Mutations at the interface between a nanobody and a Pectobacterium phage tail assembly protein

The target was a phage tail assembly protein from Pectobacterium, or possibly one domain of it. The site was a largely helical surface bordered by loops and a short strand, with both hydrophobic and charged residues. The binder was a nanobody (VHH).

Target sequence: MNTDVQTEIIVLSSKITDDKTKMSYEQVELREPLLVQVEQFYAVSKKDGGLAGMRTLVALVGNISEQVVKNMAYSDFKKCQGYLIAFLDDTPSTNGGS

Starting nanobody sequence: QLQLVESGGGLVQAGGSMRLSCAASGSVSDYVMGWHRQAPGKQRELVAAIYDDRTIYDDSVKGRFTISRDNTKNTVYLQMNSLKVEDTAVYYCARKELGYIFTTYWGQGTQVTVSS

Backbone model:
């Protein structure tokens, strides 16, 4: 693994404060998900649907709580979603890898 | 049923340019649209993606390739400039959808061959 990992900054429409840590976020930094994070995305998606899975994945990759993710403007969340699923190409029947 | 049809591939000299097109039988505006490529003996890899008003490029193509779309024609493009022999691959268009399950729809691919 190289040390220069490509990342994506999503600037949030409004500042969101984590109720427990009192940390505030004006942006989220995302990167290509790790395999274990993708595995958790699929596990949550299977149980609770794709939106719930993606909420979990944004939280894991962004190193933020699910409460912060839940409070994003939907358009901001969709930008996070778009970035992350660009790396996912898995379907049960047609995916050749990567 | 969604169909994605790539076109525009062929043979090109190194340093040249080529534009790929992906005609979709449905909308491209509300989805993540991507170009992937697969060289012989390698795994298929992401080349570029477009979603909302944002784009992603693999580092190996950044500055040389441009993804764009025309939502009224349900078409996605990949403009490839300064082509290198290493860009030789089958290029696939993809539409990626997050519903209750995550689904990727793939085109059949178009061959790009860059000669030295």
């Amino acid at each position: 693994m190289n040390t220069d990992v490509q990342t994506e900054i999503i600037v949030l429409s409004s500042k969101i404060t984590d109720d427990k840590t009192k940390m505030s976020y004006e942006q989220v930094e995302l990167r290509e998900p790790l395999l274990v994070q993708v595995e958790q995305f699929y596990a949550v998606s299977k149980k609770d649907g794709g939106l719930a899975g993606m909420r979990t994945l944004v939280a894991l990759v962004g190193n933020i709580s699910e409460q912060v993710v839940k409070n994003m403007a939907y358009s901001d969340f969709k930008k996070c979603q778009g970035y992350l699923i660009a790396f996912l190409d898995d379907t049960p029947s047609t995916n050749g890898g990567s | 049923q969604l169909q994605l049809v790539e076109s525009g591939g062929g043979l090109v000299q190194a340093g040249g340019s080529m534009r790929l097109s992906c005609a979709a039988s449905g909308s491209v505006s509300d989805y993540v649209m991507g170009w992937h490529r697969q060289a012989p003996g390698k795994q298929r890899e992401l080349v570029a993606a477009i979603y909302d008003d944002r784009t992603i490029y693999d580092d190996s193509v950044k500055g040389r390739f441009t993804i764009s779309r025309d939502n009224t024609k349900n078409t996605v493009y990949l403009q490839m400039n300064s082509l290198k022999v290493e860009d030789t691959a089958v290029y696939y268009c993809a539409r990626k959808e997050l519903g209750y399950i995550f689904t990727t729809y793939w085109g059949q691919g178009t061959q790009v061959t860059v000669s030295s």

All structures were modelled, so every effect on binding is a prediction and not a measurement. Residues are numbered sequentially along each chain, not by an antibody scheme. Each step mutated the best design so far, called the baseline.

Step 1 made K96M in CDR3, where Lys96 lay against target Ile85 and Ala86 and hydrogen-bonded to the backbone of Ala86 and Leu88. Computed against the baseline, the mutation was strongly negative for binding and was discarded. The variant had no reliable bound position. Methionine keeps a long, flexible chain but lacks the ammonium group, which probably anchored the nanobody to carbonyls at the end of the target helix.

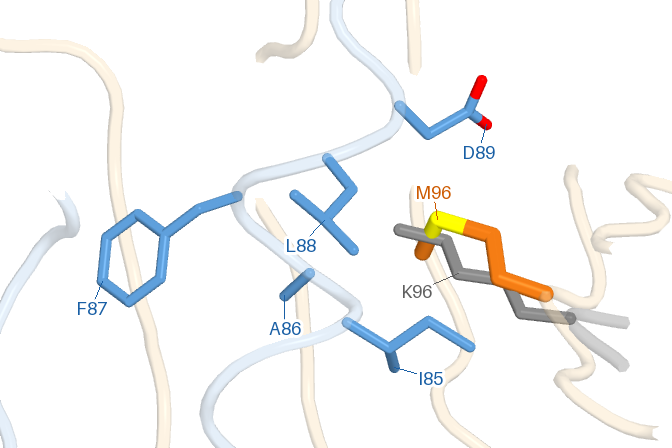
K96M beside target Ile85, Ala86 and Leu88, with the old side chain in gray, the new one in orange and target residues in blue. Dashes in these pictures mark polar contacts in a single prediction; some don't hold up in repeat predictions, and the text doesn't count them.

Step 2 made I56Y+T104Y. Ile56 in CDR2 rested on target Tyr83, while Thr104 in CDR3 only grazed target Leu88, Asp89 and Thr91. The predicted verdict was greatly reduced binding, and the pair was dropped. No dependable complex emerged. Either aromatic ring may have been too bulky, but their effects could not be separated.

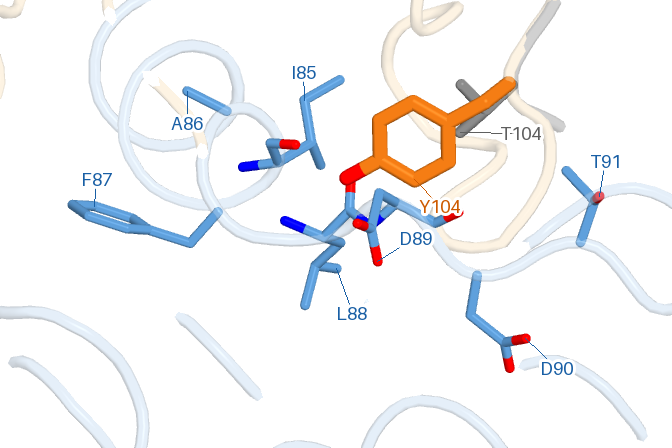
T104Y, overlaid on the earlier design's pose, with target residues Ile85 to Thr91.

Step 3 made Y100G in CDR3. Tyr100 contacted target Asp48 and Gly49 and shared a backbone hydrogen bond with target Gly50. The variant's modelled engagement faded, so the baseline stood. Glycine preserved the hydrogen bond but lost the other contacts, suggesting that the ring contributed some packing or loop rigidity in this design.

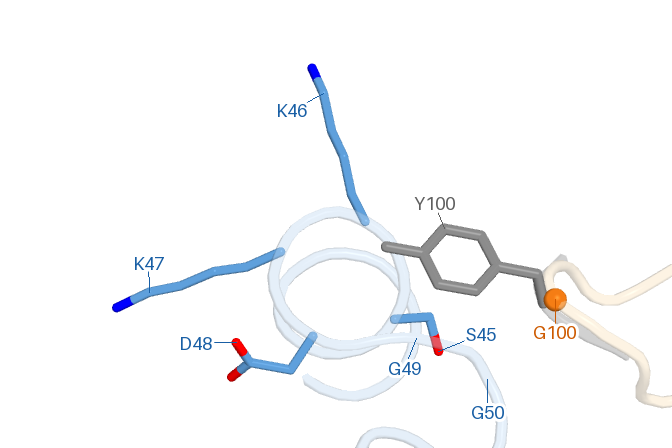
Y100G with target residues Ser45 to Gly50.

Step 4 made L98Y in CDR3, where Leu98 sat among target Phe41, Gly50, Met54 and Gln81. Relative to the baseline, the computed effect on binding was negative, and leucine stayed. Tyrosine kept those neighbours, reached target Ile85 and hydrogen-bonded to the Gly50 backbone. However, binder Tyr100 lost target Asp48 and Gly49, and binder Phe102 lost target Phe41. The larger ring apparently gained its contacts at the expense of the surrounding loop.

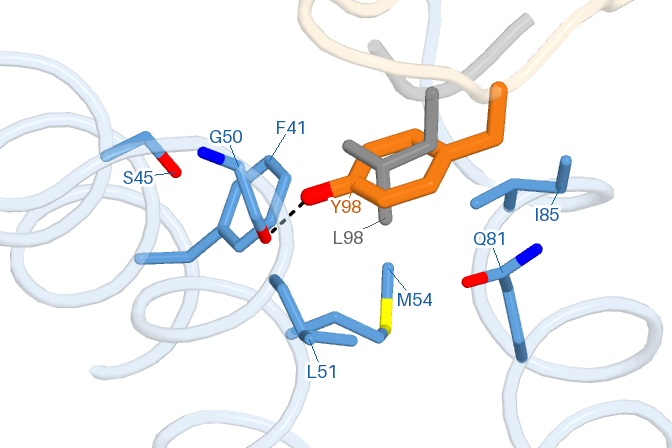
L98Y among target Phe41, Gly50, Met54, Gln81 and Ile85.

Step 5 made I56Q+T103A. Ile56 touched target Tyr83, whereas Thr103 in CDR3 had no consistent partner. The verdict was much weaker predicted binding, and neither mutation was kept. The variant could not be placed reliably on the target. Losing a hydrophobic contact with Tyr83 was a plausible cause, although Thr103 may also have supported the shape of its loop.

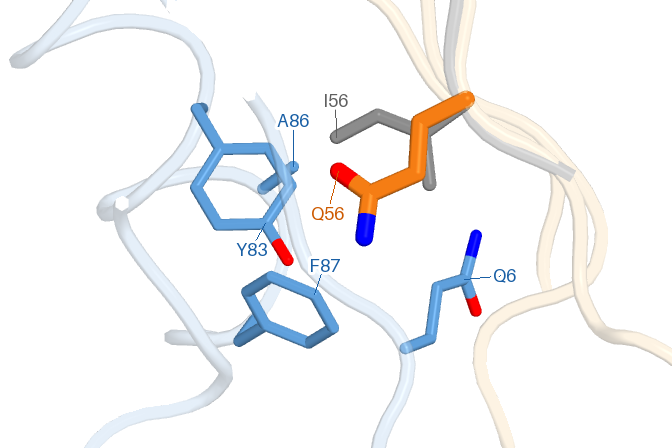
I56Q, overlaid on the earlier design's pose, with target Gln6, Tyr83, Ala86 and Phe87.

Step 6 made G99M in CDR3, where Gly99 formed a backbone hydrogen bond with target Gly50. Engagement was predicted to weaken, and glycine was retained. Met99 lacked that bond and merely brushed target Gly50 and Leu51, while binder Tyr100 lost target Asp48. Adding a side chain may have disturbed the local backbone while offering little contact in return.

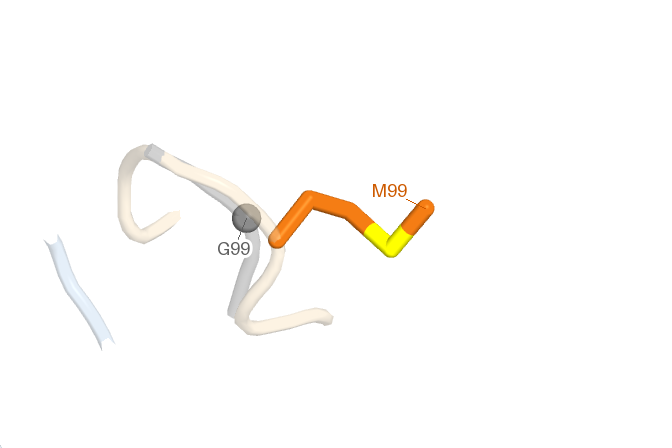
G99M, with no target residue near enough to be drawn.

Step 7 made V32T in CDR1, where Val32 lay against target Gly82, Ile85 and Ala86. Computed against the baseline, the outcome was positive for binding, and V32T was carried forward. Thr32 still touched Ile85 and Ala86 and now hydrogen-bonded to the Gly82 backbone. Threonine has nearly the shape of valine, so it probably added a polar interaction without spoiling the fit. Elsewhere, binder Arg54, Ile56 and Phe102 gained packing against target Glu8, Phe87 and Asp90, respectively.

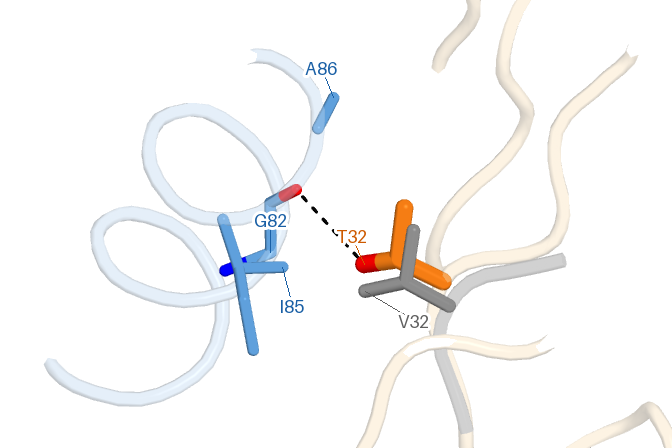
V32T beside target Gly82, Ile85 and Ala86.

Step 8 made T32N+F102Q. Thr32 held its bond to target Gly82, and Phe102 in CDR3 spanned target Phe41, Tyr42, Ile85 and Leu88 to Asp90. The modelled verdict was sharply reduced binding, leaving the baseline in place. Asn32 reproduced the threonine contacts, but Gln102 lost Tyr42, Asp89 and Asp90. A polar amide on a largely hydrophobic patch was the likelier cause, though neither mutation was tested alone.

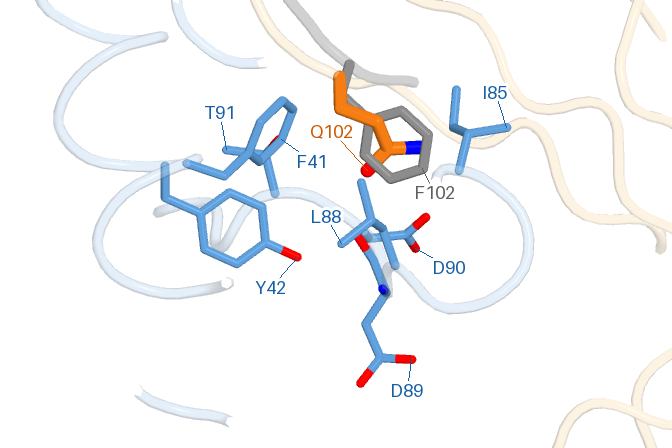
F102Q with target Phe41, Tyr42, Ile85 and Leu88 to Thr91.

Step 9 made Y100Q. In this baseline, Tyr100 engaged only through its backbone hydrogen bond with target Gly50. Predicted engagement remained about steady, and the mutation was not adopted. Gln100 made the same bond. The side chain seemed to matter little here, now that the ring no longer lay against the target.

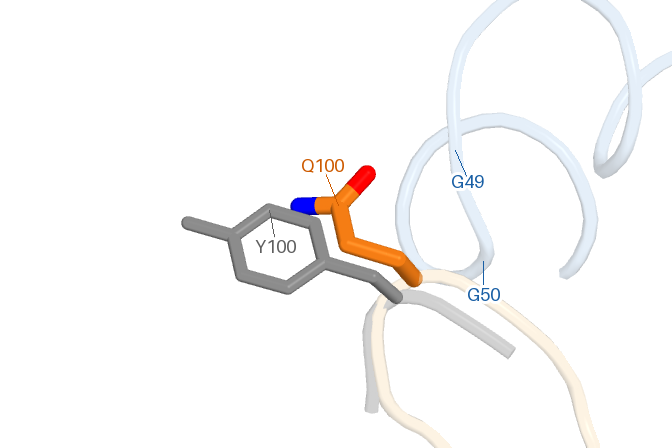
Y100Q beside target Gly49 and Gly50.

Step 10 made K96I+T104Y. Lys96 still bonded to the backbone of target Ala86 and Leu88, and Thr104 now touched target Asp90 and formed a backbone hydrogen bond with it. The computed comparison was strongly negative for binding, and both mutations were rejected. No trustworthy bound arrangement was obtained. Losing the lysine could have sufficed, as in step 1, although Tyr104 may have added to the damage.

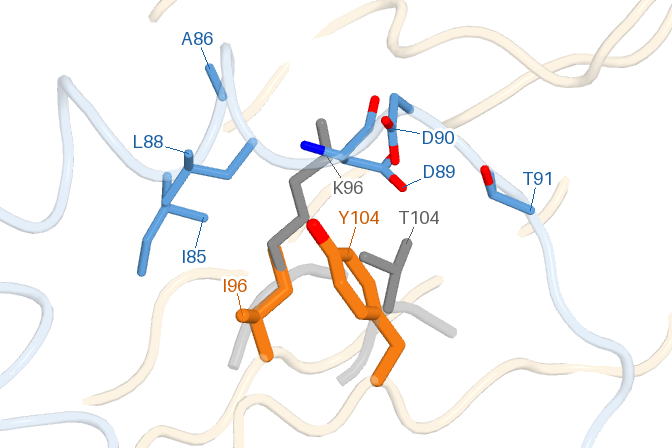
K96I+T104Y with target Ile85, Ala86 and Leu88 to Thr91.

Step 11 made G99D+T104I. Gly99 by now only skimmed target Gly50 and Leu51, while Thr104 engaged target Asp90. The verdict was essentially unchanged predicted binding, so the baseline was kept. Asp99 scarcely reached Gly50. Ile104 lay against target Asp89 and Asp90 without the hydrogen bond, and binder Phe102 lost Asp89. Both mutations may have been neutral, or their effects may have cancelled.

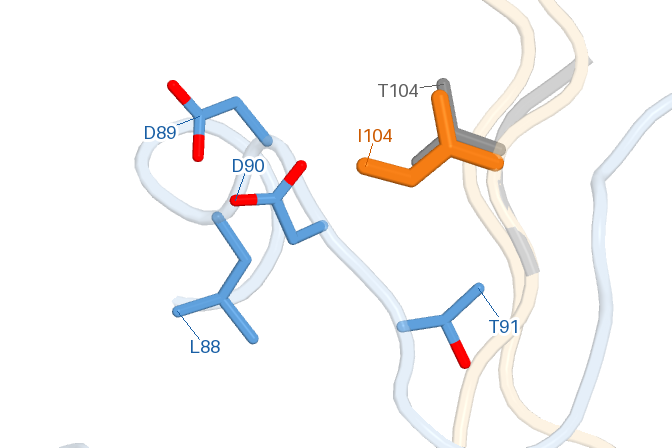
T104I beside target Leu88, Asp89, Asp90 and Thr91.

Step 12 made Y100G+F102L. Tyr100 supplied its backbone bond to target Gly50, and Phe102 covered target Phe41, Tyr42, Ile85 and Leu88 to Asp90. Modelled engagement intensified, and the pair entered the baseline. Gly100 kept the bond, while Leu102 retained only Ile85, Leu88 and Asp89. Binder Ile101 took over target Phe41 and Tyr42, and binder Leu98 gained target Ile85. The loop appeared to have repacked around the smaller side chains. Since Y100G alone had been unfavorable in step 3, its effect may have depended on its neighbours or been outweighed by F102L.

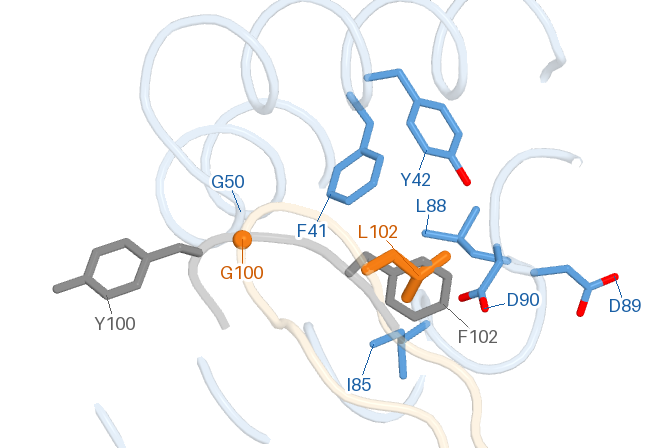
Y100G+F102L with target Phe41, Tyr42, Gly50, Ile85 and Leu88 to Asp90.

Step 13 made R54V+G100H. Arg54 in CDR2 formed a salt bridge with target Glu8 and a hydrogen bond to the Ile9 backbone, while Gly100 bonded to target Gly50. Computed against the baseline, the outcome was roughly flat for binding, and neither mutation was retained. His100 kept the backbone bond, and Val54 touched target Glu8 and Tyr83. The nanobody shifted, with its Tyr51 leaving Glu8 and Tyr83 for target Lys78 and Lys79, and its Asp52 forming a salt bridge with Lys79. These contacts may have compensated for the missing arginine.

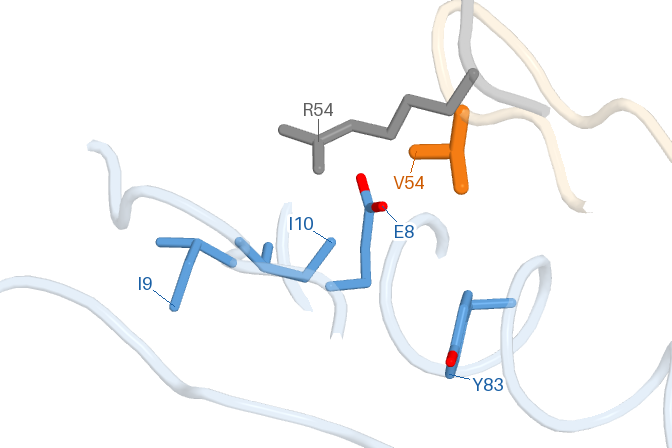
R54V with target Glu8, Ile9, Ile10 and Tyr83.

Step 14 made Y51R+K96R. Tyr51 in CDR2 hydrogen-bonded to target Glu8 and rested on Gly82 and Tyr83, while Lys96 held the backbone of target Ala86 and Leu88. The predicted verdict was a large loss of binding, and the pair was set aside. The modelled complex was too uncertain to assign contacts. Arginine preserves the charge at position 96 but may not fit as lysine did, and losing the tyrosine ring could equally have been responsible.

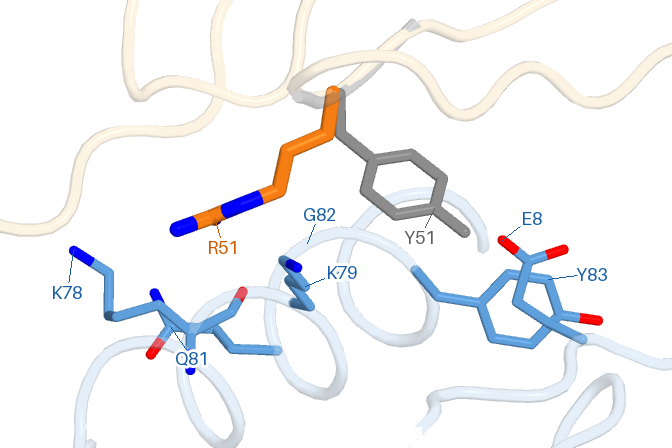
Y51R, overlaid on the earlier design's pose, with target Glu8, Lys78, Lys79, Gly82 and Tyr83.

Step 15 made R54F+K96F, replacing the residues bonded to target Glu8 and Ile9 and to target Ala86 and Leu88, respectively. Engagement was predicted to fade markedly, and the baseline stood. Phe54 contacted target Glu8, Ile10 and Lys79, and Phe96 contacted target Ile85, Ala86 and Asp89, but their predecessors' polar bonds were gone. Because removing Arg54 had been tolerated in step 13, the loss of Lys96 was the more probable cause.

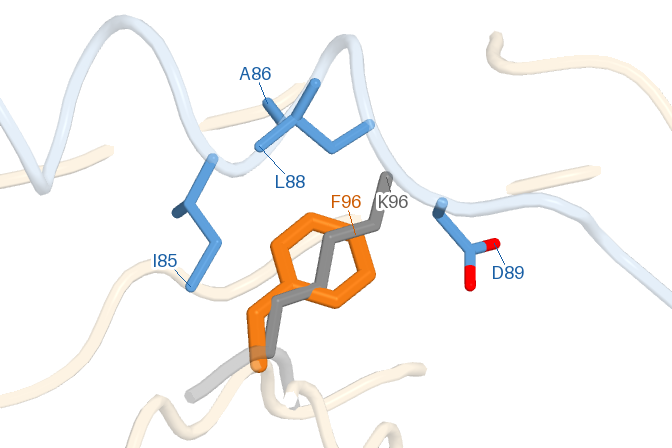
K96F beside target Ile85, Ala86, Leu88 and Asp89.

Step 16 made I101G+T104I in CDR3. Ile101 lay against target Phe41, Tyr42, Ser45 and Lys46, whereas Thr104 now made only glancing contact with target Leu88 to Asp90. The computed effect was positive for binding, and this variant became the baseline. Gly101 hardly touched the target, but Ile104 settled against Asp89 and Asp90. Binder Leu102 exchanged target Asp89 for Tyr42, and framework Arg44 gained a salt bridge with Asp89. Glycine may have freed the loop to seat its neighbours better, although neither mutation could be credited alone.

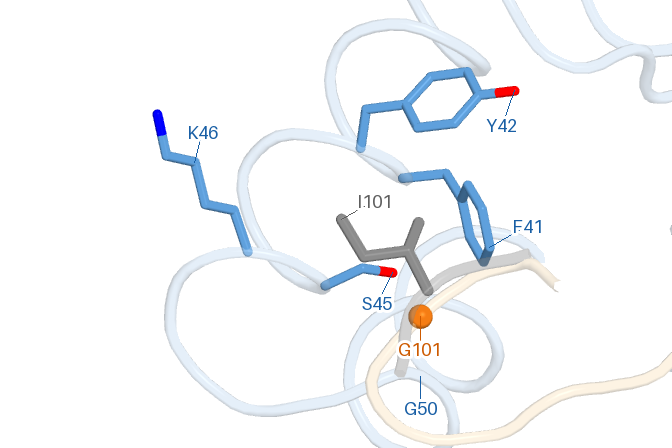
I101G with target Phe41, Tyr42, Ser45, Lys46 and Gly50.

Step 17 made I56E+G100V. Ile56 contacted target Tyr83 and Phe87, and Gly100 kept its backbone bond with target Gly50. The verdict was far poorer predicted binding, and both mutations were discarded. No convincing bound position was found. A carboxylate would be expected to suit the aromatic patch poorly, and branched valine may also have strained the loop.

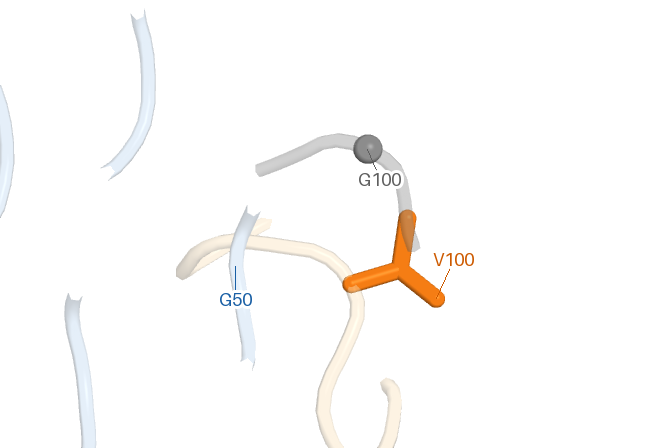
G100V, overlaid on the earlier design's pose, beside target Gly50.

The best design overall came from step 16 and carried V32T+Y100G+I101G+F102L+T104I. Its predicted binding was far better than that of the starting nanobody, and its interface was modelled with confidence.

Final nanobody sequence: QLQLVESGGGLVQAGGSMRLSCAASGSVSDYTMGWHRQAPGKQRELVAAIYDDRTIYDDSVKGRFTISRDNTKNTVYLQMNSLKVEDTAVYYCARKELGGGLTIYWGQGTQVTVSS

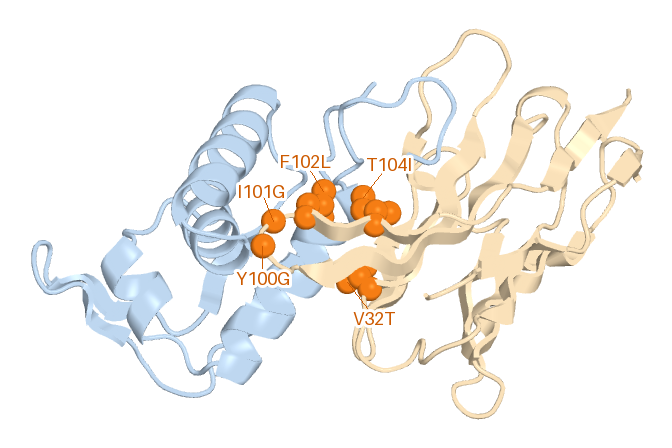
The final complex, with the target in pale blue, the binder in pale orange and side chains that differ from the start as orange spheres.

Taken together, the predictions favored a binder that hydrogen-bonded to the target backbone between Gly82 and Leu88 and covered the hydrophobic surface nearby. The preferred polar anchors were a compact threonine at binder position 32 and a lysine at 96, every replacement of which accompanied a large predicted loss. Aliphatic side chains suited the surrounding patches: Leu98 against target Phe41 and Met54, Leu102 against target Phe41, Tyr42, Ile85 and Leu88, and Ile56 with framework Leu46 over target Tyr83, Ala86 and Phe87. At the edges, binder Tyr51 and the apparently replaceable Arg54 met target Glu8, while binder Arg44, Ile104 and Trp106 met the target loop bearing Asp89 and Asp90. Binder position 100 ultimately contributed through its backbone, and glycines at 100 and 101 suited the repacked loop. The predictions argued against removing Lys96 or introducing tyrosine at 98 or methionine at 99. Less certainly, since these were tested only in pairs, they disfavored polar or charged residues at 56, glutamine at 102 and tyrosine at 56 or 104.